The target is ribosomal RNA large subunit methyltransferase H from Granulosicoccus sp., or possibly one domain of it. The site is a mostly helical surface with adjoining loops, and the binder is a 65-residue minibinder.

Target sequence: MQVGIYAIGRKMPGWVNHACDDYTRRLPRRWQTTVREFTQARGDNSQTILSREADALLAAIPEKAHVVMLDSSGSQWSTEELASQLNRWQQLGRNLIFLVGGAEGLHVRCGEQANEIWSLSRLTFPHPLARVILLEQLYRAQSLNDNHPYHRG

Starting binder: GSYSEKKVKFIKEMIKEMPEFLSEHSSDEIEGRFEYILDFLMEDFPPEEKEKLMNEFKELVEKYR

Backbone model:
Amino acid sequence: MQVGIYAIGRKMPGWVNHACDDYTRRLPRRWQTTVREFTQARGDNSQTILSREADALLAAIPEKAHVVMLDSSGSQWSTEELASQLNRWQQLGRNLIFLVGGAEGLHVRCGEQANEIWSLSRLTFPHPLARVILLEQLYRAQSLNDNHPYHRG
Amino acid sequence: GSYSEKKVKFIKEMIKEMPEFLSEHSSDEIEGRFEYILDFLMEDFPPEEKEKLMNEFKELVEKYR
Repeated sequence: MQVGIYAIGRKMPGWVNHACDDYTRRLPRRWQTTVREFTQARGDNSQTILSREADALLAAIPEKAHVVMLDSSGSQWSTEELASQLNRWQQLGRNLIFLVGGAEGLHVRCGEQANEIWSLSRLTFPHPLARVILLEQLYRAQSLNDNHPYHRG
Repeated sequence: GSYSEKKVKFIKEMIKEMPEFLSEHSSDEIEGRFEYILDFLMEDFPPEEKEKLMNEFKELVEKYR
């Protein structure tokens, strides 16, 4: 399973890039986790912006990828539930792609292509923070799997 | 991450950028996640420097409440 994080937004603050690099290095090497940045689109309104961003994101998704969209409307998972999802995703043997929207979120077409829709929190996050929290959550969930497959101890 | 002058500079930038945004959109959950991320990024920092920077973050957060 190779992991790609497709995130809207370039020229992130240095601390965002540093945090993403730190978490990526702590994830399993076999995942070859990468953050791929996509340019924030321009447009007269949110729907035009979101549609253009969706075009770029969806065109980049590898064939037969397993797609997880990050959106506030999605399911909320505990660390233990995310750990179970990671085990299931690893057994699929597909590329795992996370879609991370910009300030305006993601177009509905992204959700139509997604296999799951996941909400990181009930709260709205600052746009640059979402990718950092995603990586942090993946690290915590995988650490749980590495230390405790069925029993805590 | 290793301790360096460049990393200290980035941590200070993070601390300066977060509190105003947190005052508009934050809850205790979001603040706690920032604290966790800061703690993680500074794991190799001298304990005194880490405490100083974390206190700077917390003081700025209180200023915007």

All structures and binding outcomes here are computed, and none comes from an experiment. Each step mutates the best binder so far, called the parent, and is compared with it.

The first step is Tyr36→Arg in helix 2. The starting binder has no reliable pose, so the tyrosine's contacts are unknown. The predicted hold on the target is tighter, and this becomes the parent. Arg36 forms a salt bridge with target Glu136 and lies against target Arg140. The charge pair probably helps locate the helix, outweighing repulsion between the arginines.

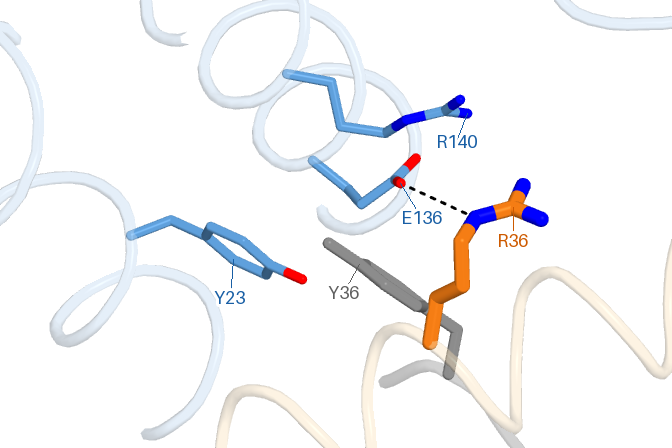
Tyr36→Arg near target Tyr23, Glu136 and Arg140, with the old side chain gray, the new one orange and target residues blue. These views use one predicted model apiece and draw its polar contacts as dashes; the text follows the consensus of the predictions, so the two can differ.

Next is Phe10→Glu + Leu41→Val. Phe10 touches target Gly14, Trp15 and His18, while Leu41 meets Ala19 and Asp22. With both in place, predicted binding is about the same, so the parent stays. Glu10 keeps only His18, and Val41 only Asp22. Other contacts shift and may compensate, with binder Met14 reaching His18 and Phe21 reaching Trp15.

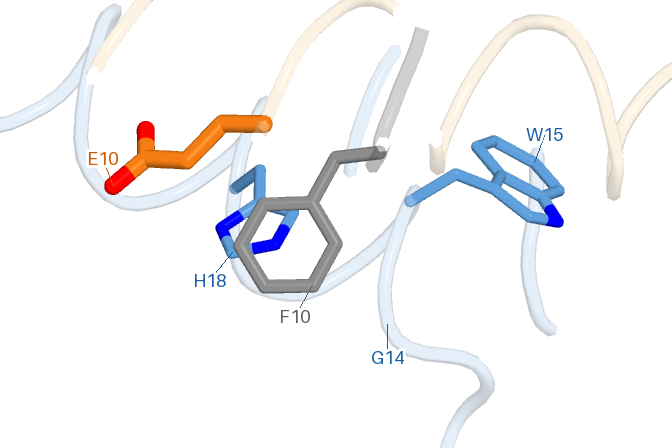
Phe10→Glu beside target Gly14, Trp15 and His18.

Arg33→Gln replaces a helix 2 residue that rests on target Ile133 and hydrogen-bonds to the backbone of target Leu120. The modelled interaction is neither stronger nor weaker, and the mutation is dropped. Gln33 keeps the packing without the hydrogen bond, suggesting that the bond contributes little.

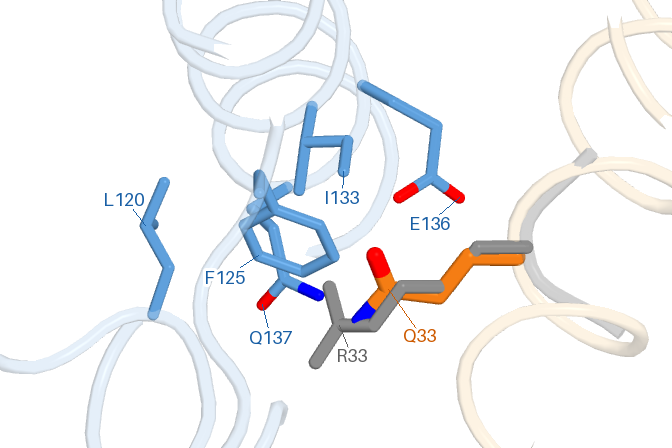
Arg33→Gln among target Leu120, Phe125, Ile133, Glu136 and Gln137.

Arg33→Met replaces the same arginine, with the same two contacts. The prediction is a gain, and it is kept. Met33 also sits against Ile133, and the backbone of binder Phe40 gains a hydrogen bond to target Arg26. A flexible nonpolar chain probably suits the isoleucine better than either arginine or glutamine does.

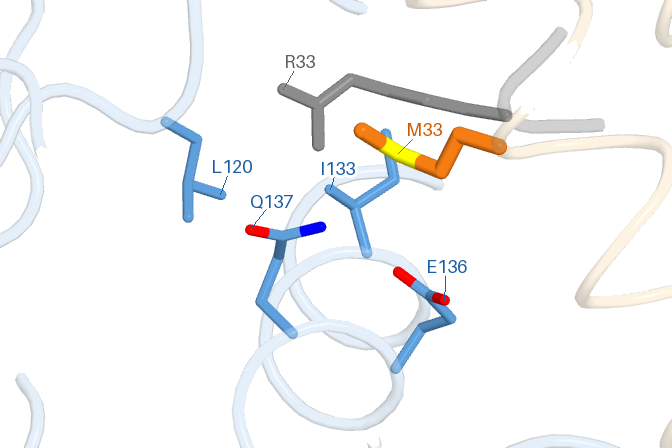
Arg33→Met among target Leu120, Ile133, Glu136 and Gln137.

Ser27→Asn changes a loop residue with no consistent target contact. The predicted hold is far looser, so serine stays. The variant cannot be placed reliably, and the contacts do not explain why.

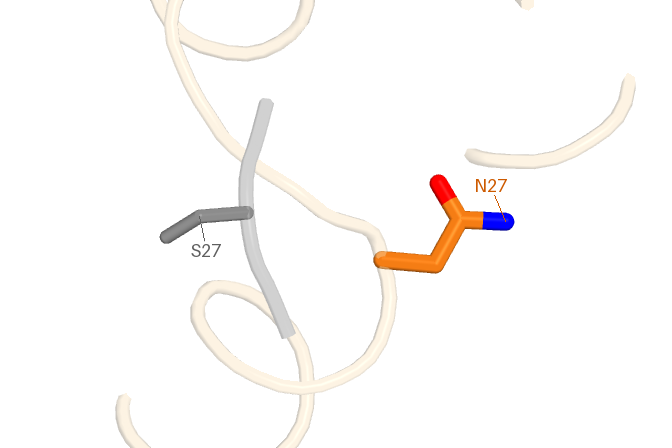
Ser27→Asn, with the variant overlaid on the parent's pose and no target residue close enough to draw.

Lys63→Glu reverses a charge in helix 3, where the lysine has no regular partner on the target. Computed binding is weaker than the parent's, and the mutation is discarded. Glu63 has no partner either, so any cause is presumably indirect, perhaps through overall charge.

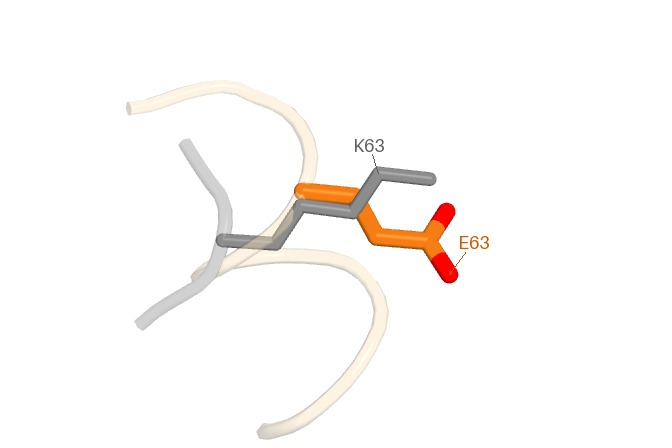
Lys63→Glu, with no target residue in range.

Ser2→Gly alters the binder's N-terminal loop, at a residue with no lasting target contact. The predicted interaction is essentially unchanged, and the parent stands. Glycine makes no lasting contact either, which fits a position contributing little.

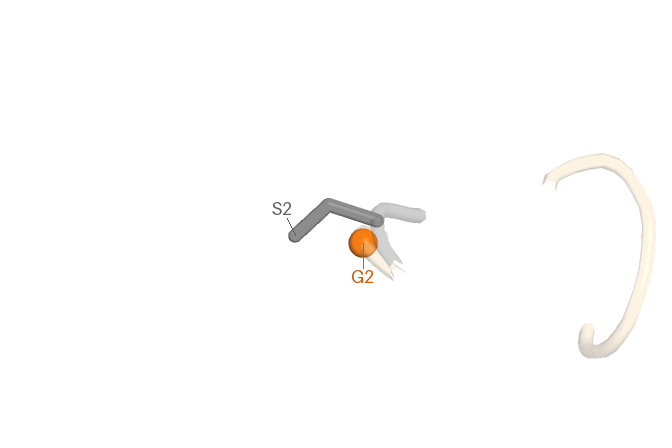
Ser2→Gly, with no target residue near enough to show.

Then comes Glu17→Asp + Ile37→Asn + Phe40→Trp. Glu17 in helix 1 hydrogen-bonds to target Trp15. In helix 2, Ile37 touches target Val132 and Glu136, and Phe40 nestles among target Asp22, Tyr23, Arg26, Tyr139 and Tyr150. The prediction is a large loss, and the set is rejected. No dependable pose remains. Tryptophan may be too bulky or asparagine too polar, but the three effects cannot be separated.

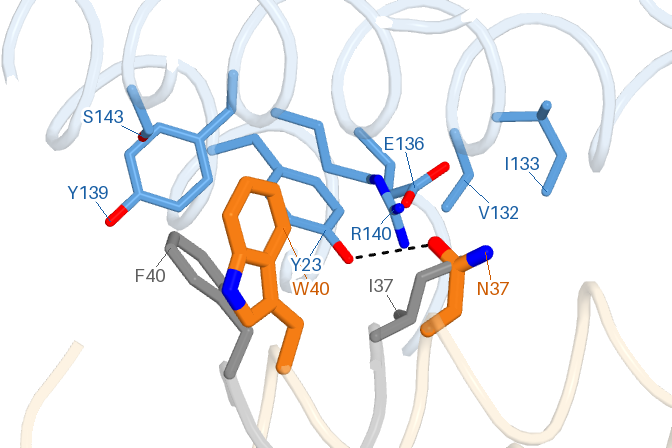
Phe40→Trp + Ile37→Asn with target Tyr23, Val132, Ile133, Glu136, Tyr139, Arg140 and Ser143.

Ile30→Phe + Phe40→Trp enlarges that same phenylalanine along with Ile30, which contacts target Leu123 and Phe125. The modelled hold is much looser, and neither is kept. Again the binder has no settled placement. The shared tryptophan is a suspect, although crowding at position 30 could also be responsible.

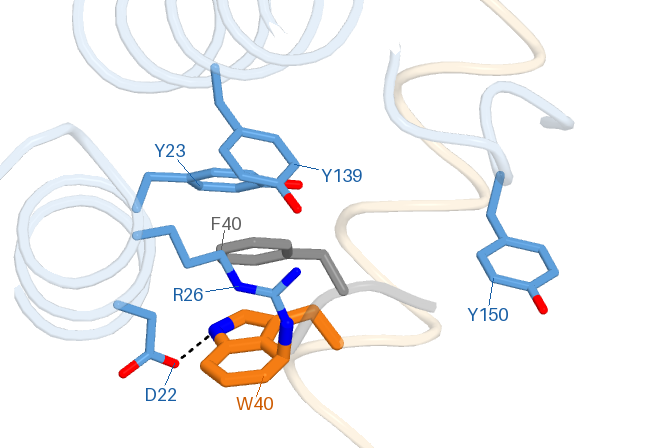
Phe40→Trp among target Asp22, Tyr23, Arg26, Tyr139 and Tyr150.

The next step is Glu20→Lys + His25→Asn + Glu43→Ala. Glu20 in helix 1 has no stable target contact. In the loops, His25 grazes target Leu123 and Thr124, and Glu43 forms a salt bridge with target Arg26. With these in place, predicted binding is stronger, and all three carry forward. Asn25 settles against Leu123, Ala43 only brushes Arg26, and Lys20 remains uninvolved. Binder Glu13 now meets Trp15 and Phe21 meets Thr124, while Glu17 loses its hydrogen bond. No single mutation can take credit, but the salt bridge looks dispensable in this combination.

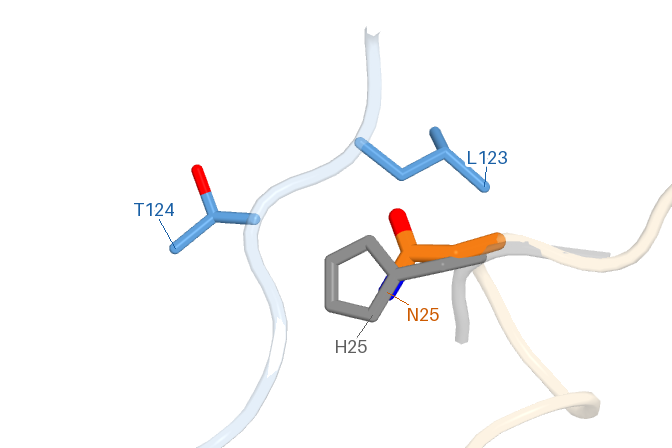
His25→Asn beside target Leu123 and Thr124.

Glu17→Ala trims a side chain that now only skims target Trp15. The computed interaction is neither stronger nor weaker, so glutamate stays. Ala17 lies against Trp15, binder Ile30 picks up target Leu123, and Phe21 leaves Thr124. Position 17 apparently does not need its charge.

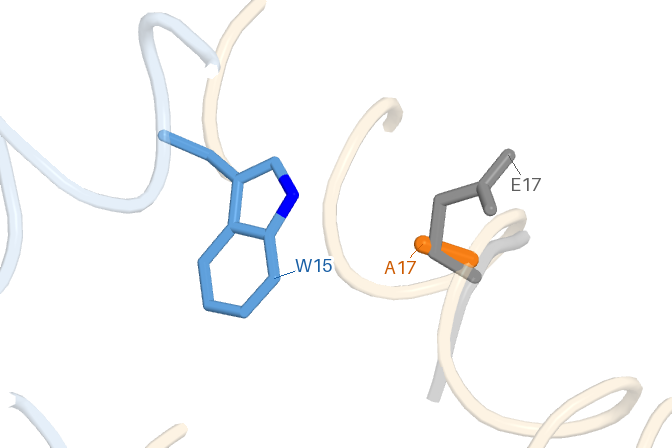
Glu17→Ala beside target Trp15.

Gly1→Ser changes the binder's first residue, which lightly touches target Asp22. The prediction is a gain, giving a new parent. Ser1 has no persistent target contact, and binder Phe21 loses target Thr124, so the contacts leave this gain unexplained.

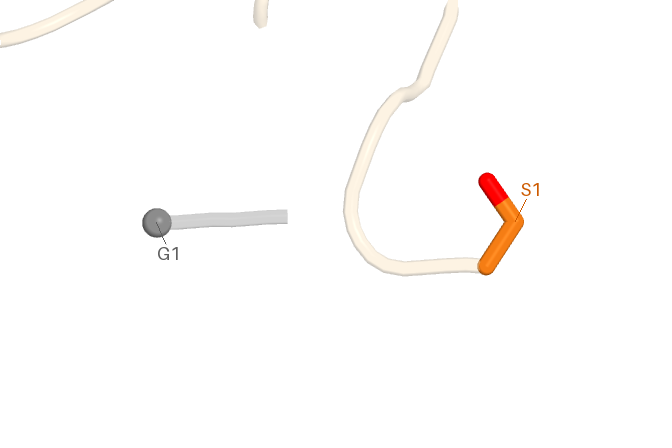
Gly1→Ser, with the old binder overlaid on the new pose and no target residue in range.

Ser27→Asn is tried on this parent, where the serine just reaches target Leu123. The predicted hold is looser, and the mutation is dropped. Asn27 and binder Ile30 both pack against Leu123, but binder Phe21, Met33 and Arg36 lose target Leu123, Glu136 and Tyr150, respectively. The local contact may come at the expense of the wider fit.

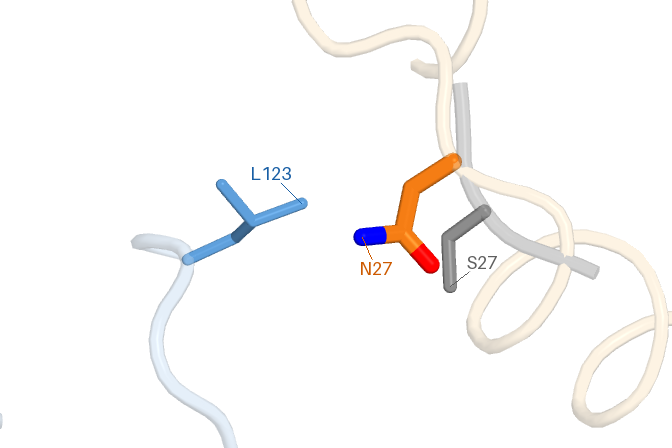
Ser27→Asn beside target Leu123.

Ile37→Phe + Phe40→Trp + Ala43→Arg follows. Ile37 touches target Tyr23, Val132 and Glu136, Phe40 occupies its tyrosine-lined pocket, and Ala43 brushes target Arg26. Modelled binding is far weaker than the parent's, and the set is discarded. There is no trustworthy pose to inspect. Larger rings could overfill the interface, and Arg43 could repel Arg26.

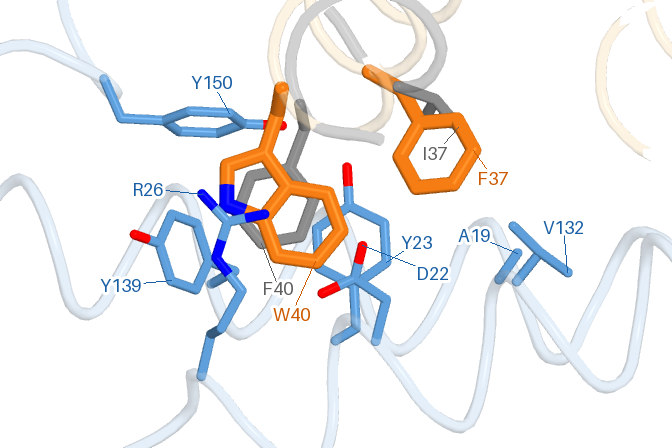
Phe40→Trp + Ile37→Phe overlaid on the parent's pose, with target Ala19, Asp22, Tyr23, Arg26, Val132, Tyr139 and Tyr150.

Phe10→Tyr + Pro19→Ile changes helix 1. Phe10 covers target Gly14, Trp15 and His18, while Pro19 has no regular target contact. The predicted interaction is stronger, and both are kept. Tyr10 retains the same partners and Ile19 gains none, while binder Phe34 loses target Leu129 and Ile37 loses Tyr23. Removing proline may steady the helix, or tyrosine may suit a partly exposed patch, but neither is tested alone.

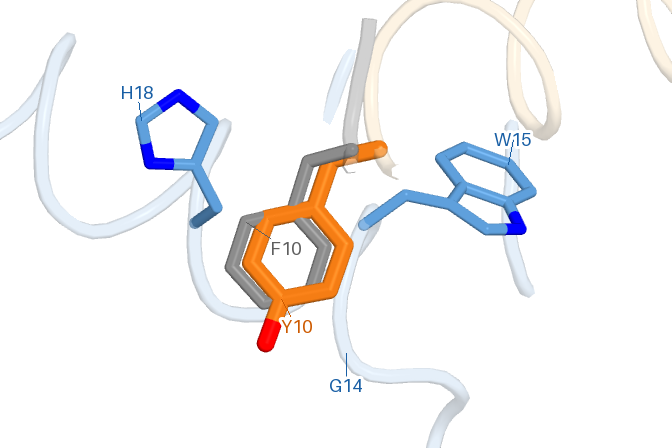
Phe10→Tyr beside target Gly14, Trp15 and His18.

Next is Met14→Leu + Asn25→Phe + Leu41→Lys. Met14 rests on target Trp15, Asn25 on Leu123, and Leu41 on Ala19 and Asp22. The prediction is a large loss, so the parent stays. The variant has no reliable pose. Burying lysine against Ala19 might be costly despite the nearby aspartate, though either other mutation could contribute.

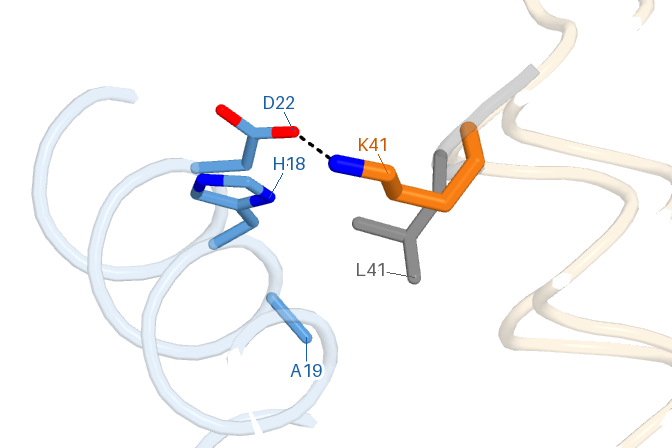
Leu41→Lys near target His18, Ala19 and Asp22.

Ser27→Asn comes up again, with the serine still grazing target Leu123. The predicted hold is neither tighter nor looser, and serine is retained. Asn27 packs against Leu123, this time with no losses elsewhere. Its effect seems to depend on the surrounding sequence, though it helps none of the three parents.

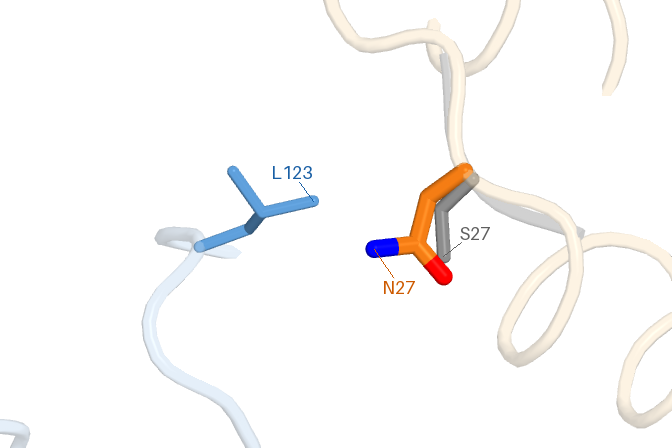
Ser27→Asn next to target Leu123.

The best design carries Gly1→Ser + Phe10→Tyr + Pro19→Ile + Glu20→Lys + His25→Asn + Arg33→Met + Tyr36→Arg + Glu43→Ala. It has a confidently modelled interface and is predicted to bind far better than the start.

Final binder: SSYSEKKVKYIKEMIKEMIKFLSENSSDEIEGMFERILDFLMADFPPEEKEKLMNEFKELVEKYR

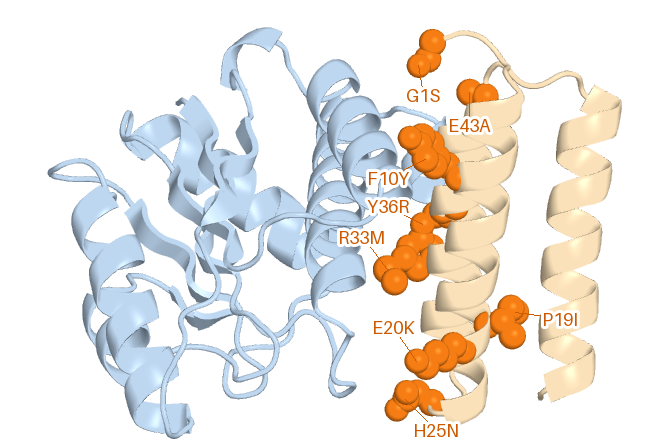
The final complex, with the target pale blue, the binder pale orange and side chains that differ from the start as orange spheres.

Against this target, the predictions favor a helix combining one charge pair with nonpolar packing. That means binder Arg36 opposite target Glu136 and Met33 against target Ile133, each supported by a single mutation. Alongside them, binder Ile30 meets target Phe125, Ile37 meets Val132, Leu41 meets Ala19, and Phe40 fills the pocket lined by target Tyr23, Tyr139 and Tyr150. On the flanks, binder Tyr10 and Met14 cover target Trp15, while Phe21 and Asn25 meet the target loop around Leu123. Positions 10 and 17 appear fairly tolerant.

The predictions disfavor combinations that put bigger rings at binder positions 30, 37 or 40, or polar side chains at 37 or 41, although none of those mutations is tested alone. They also argue against glutamate at 63 and give no reason to choose asparagine at 27, even where it adds a contact.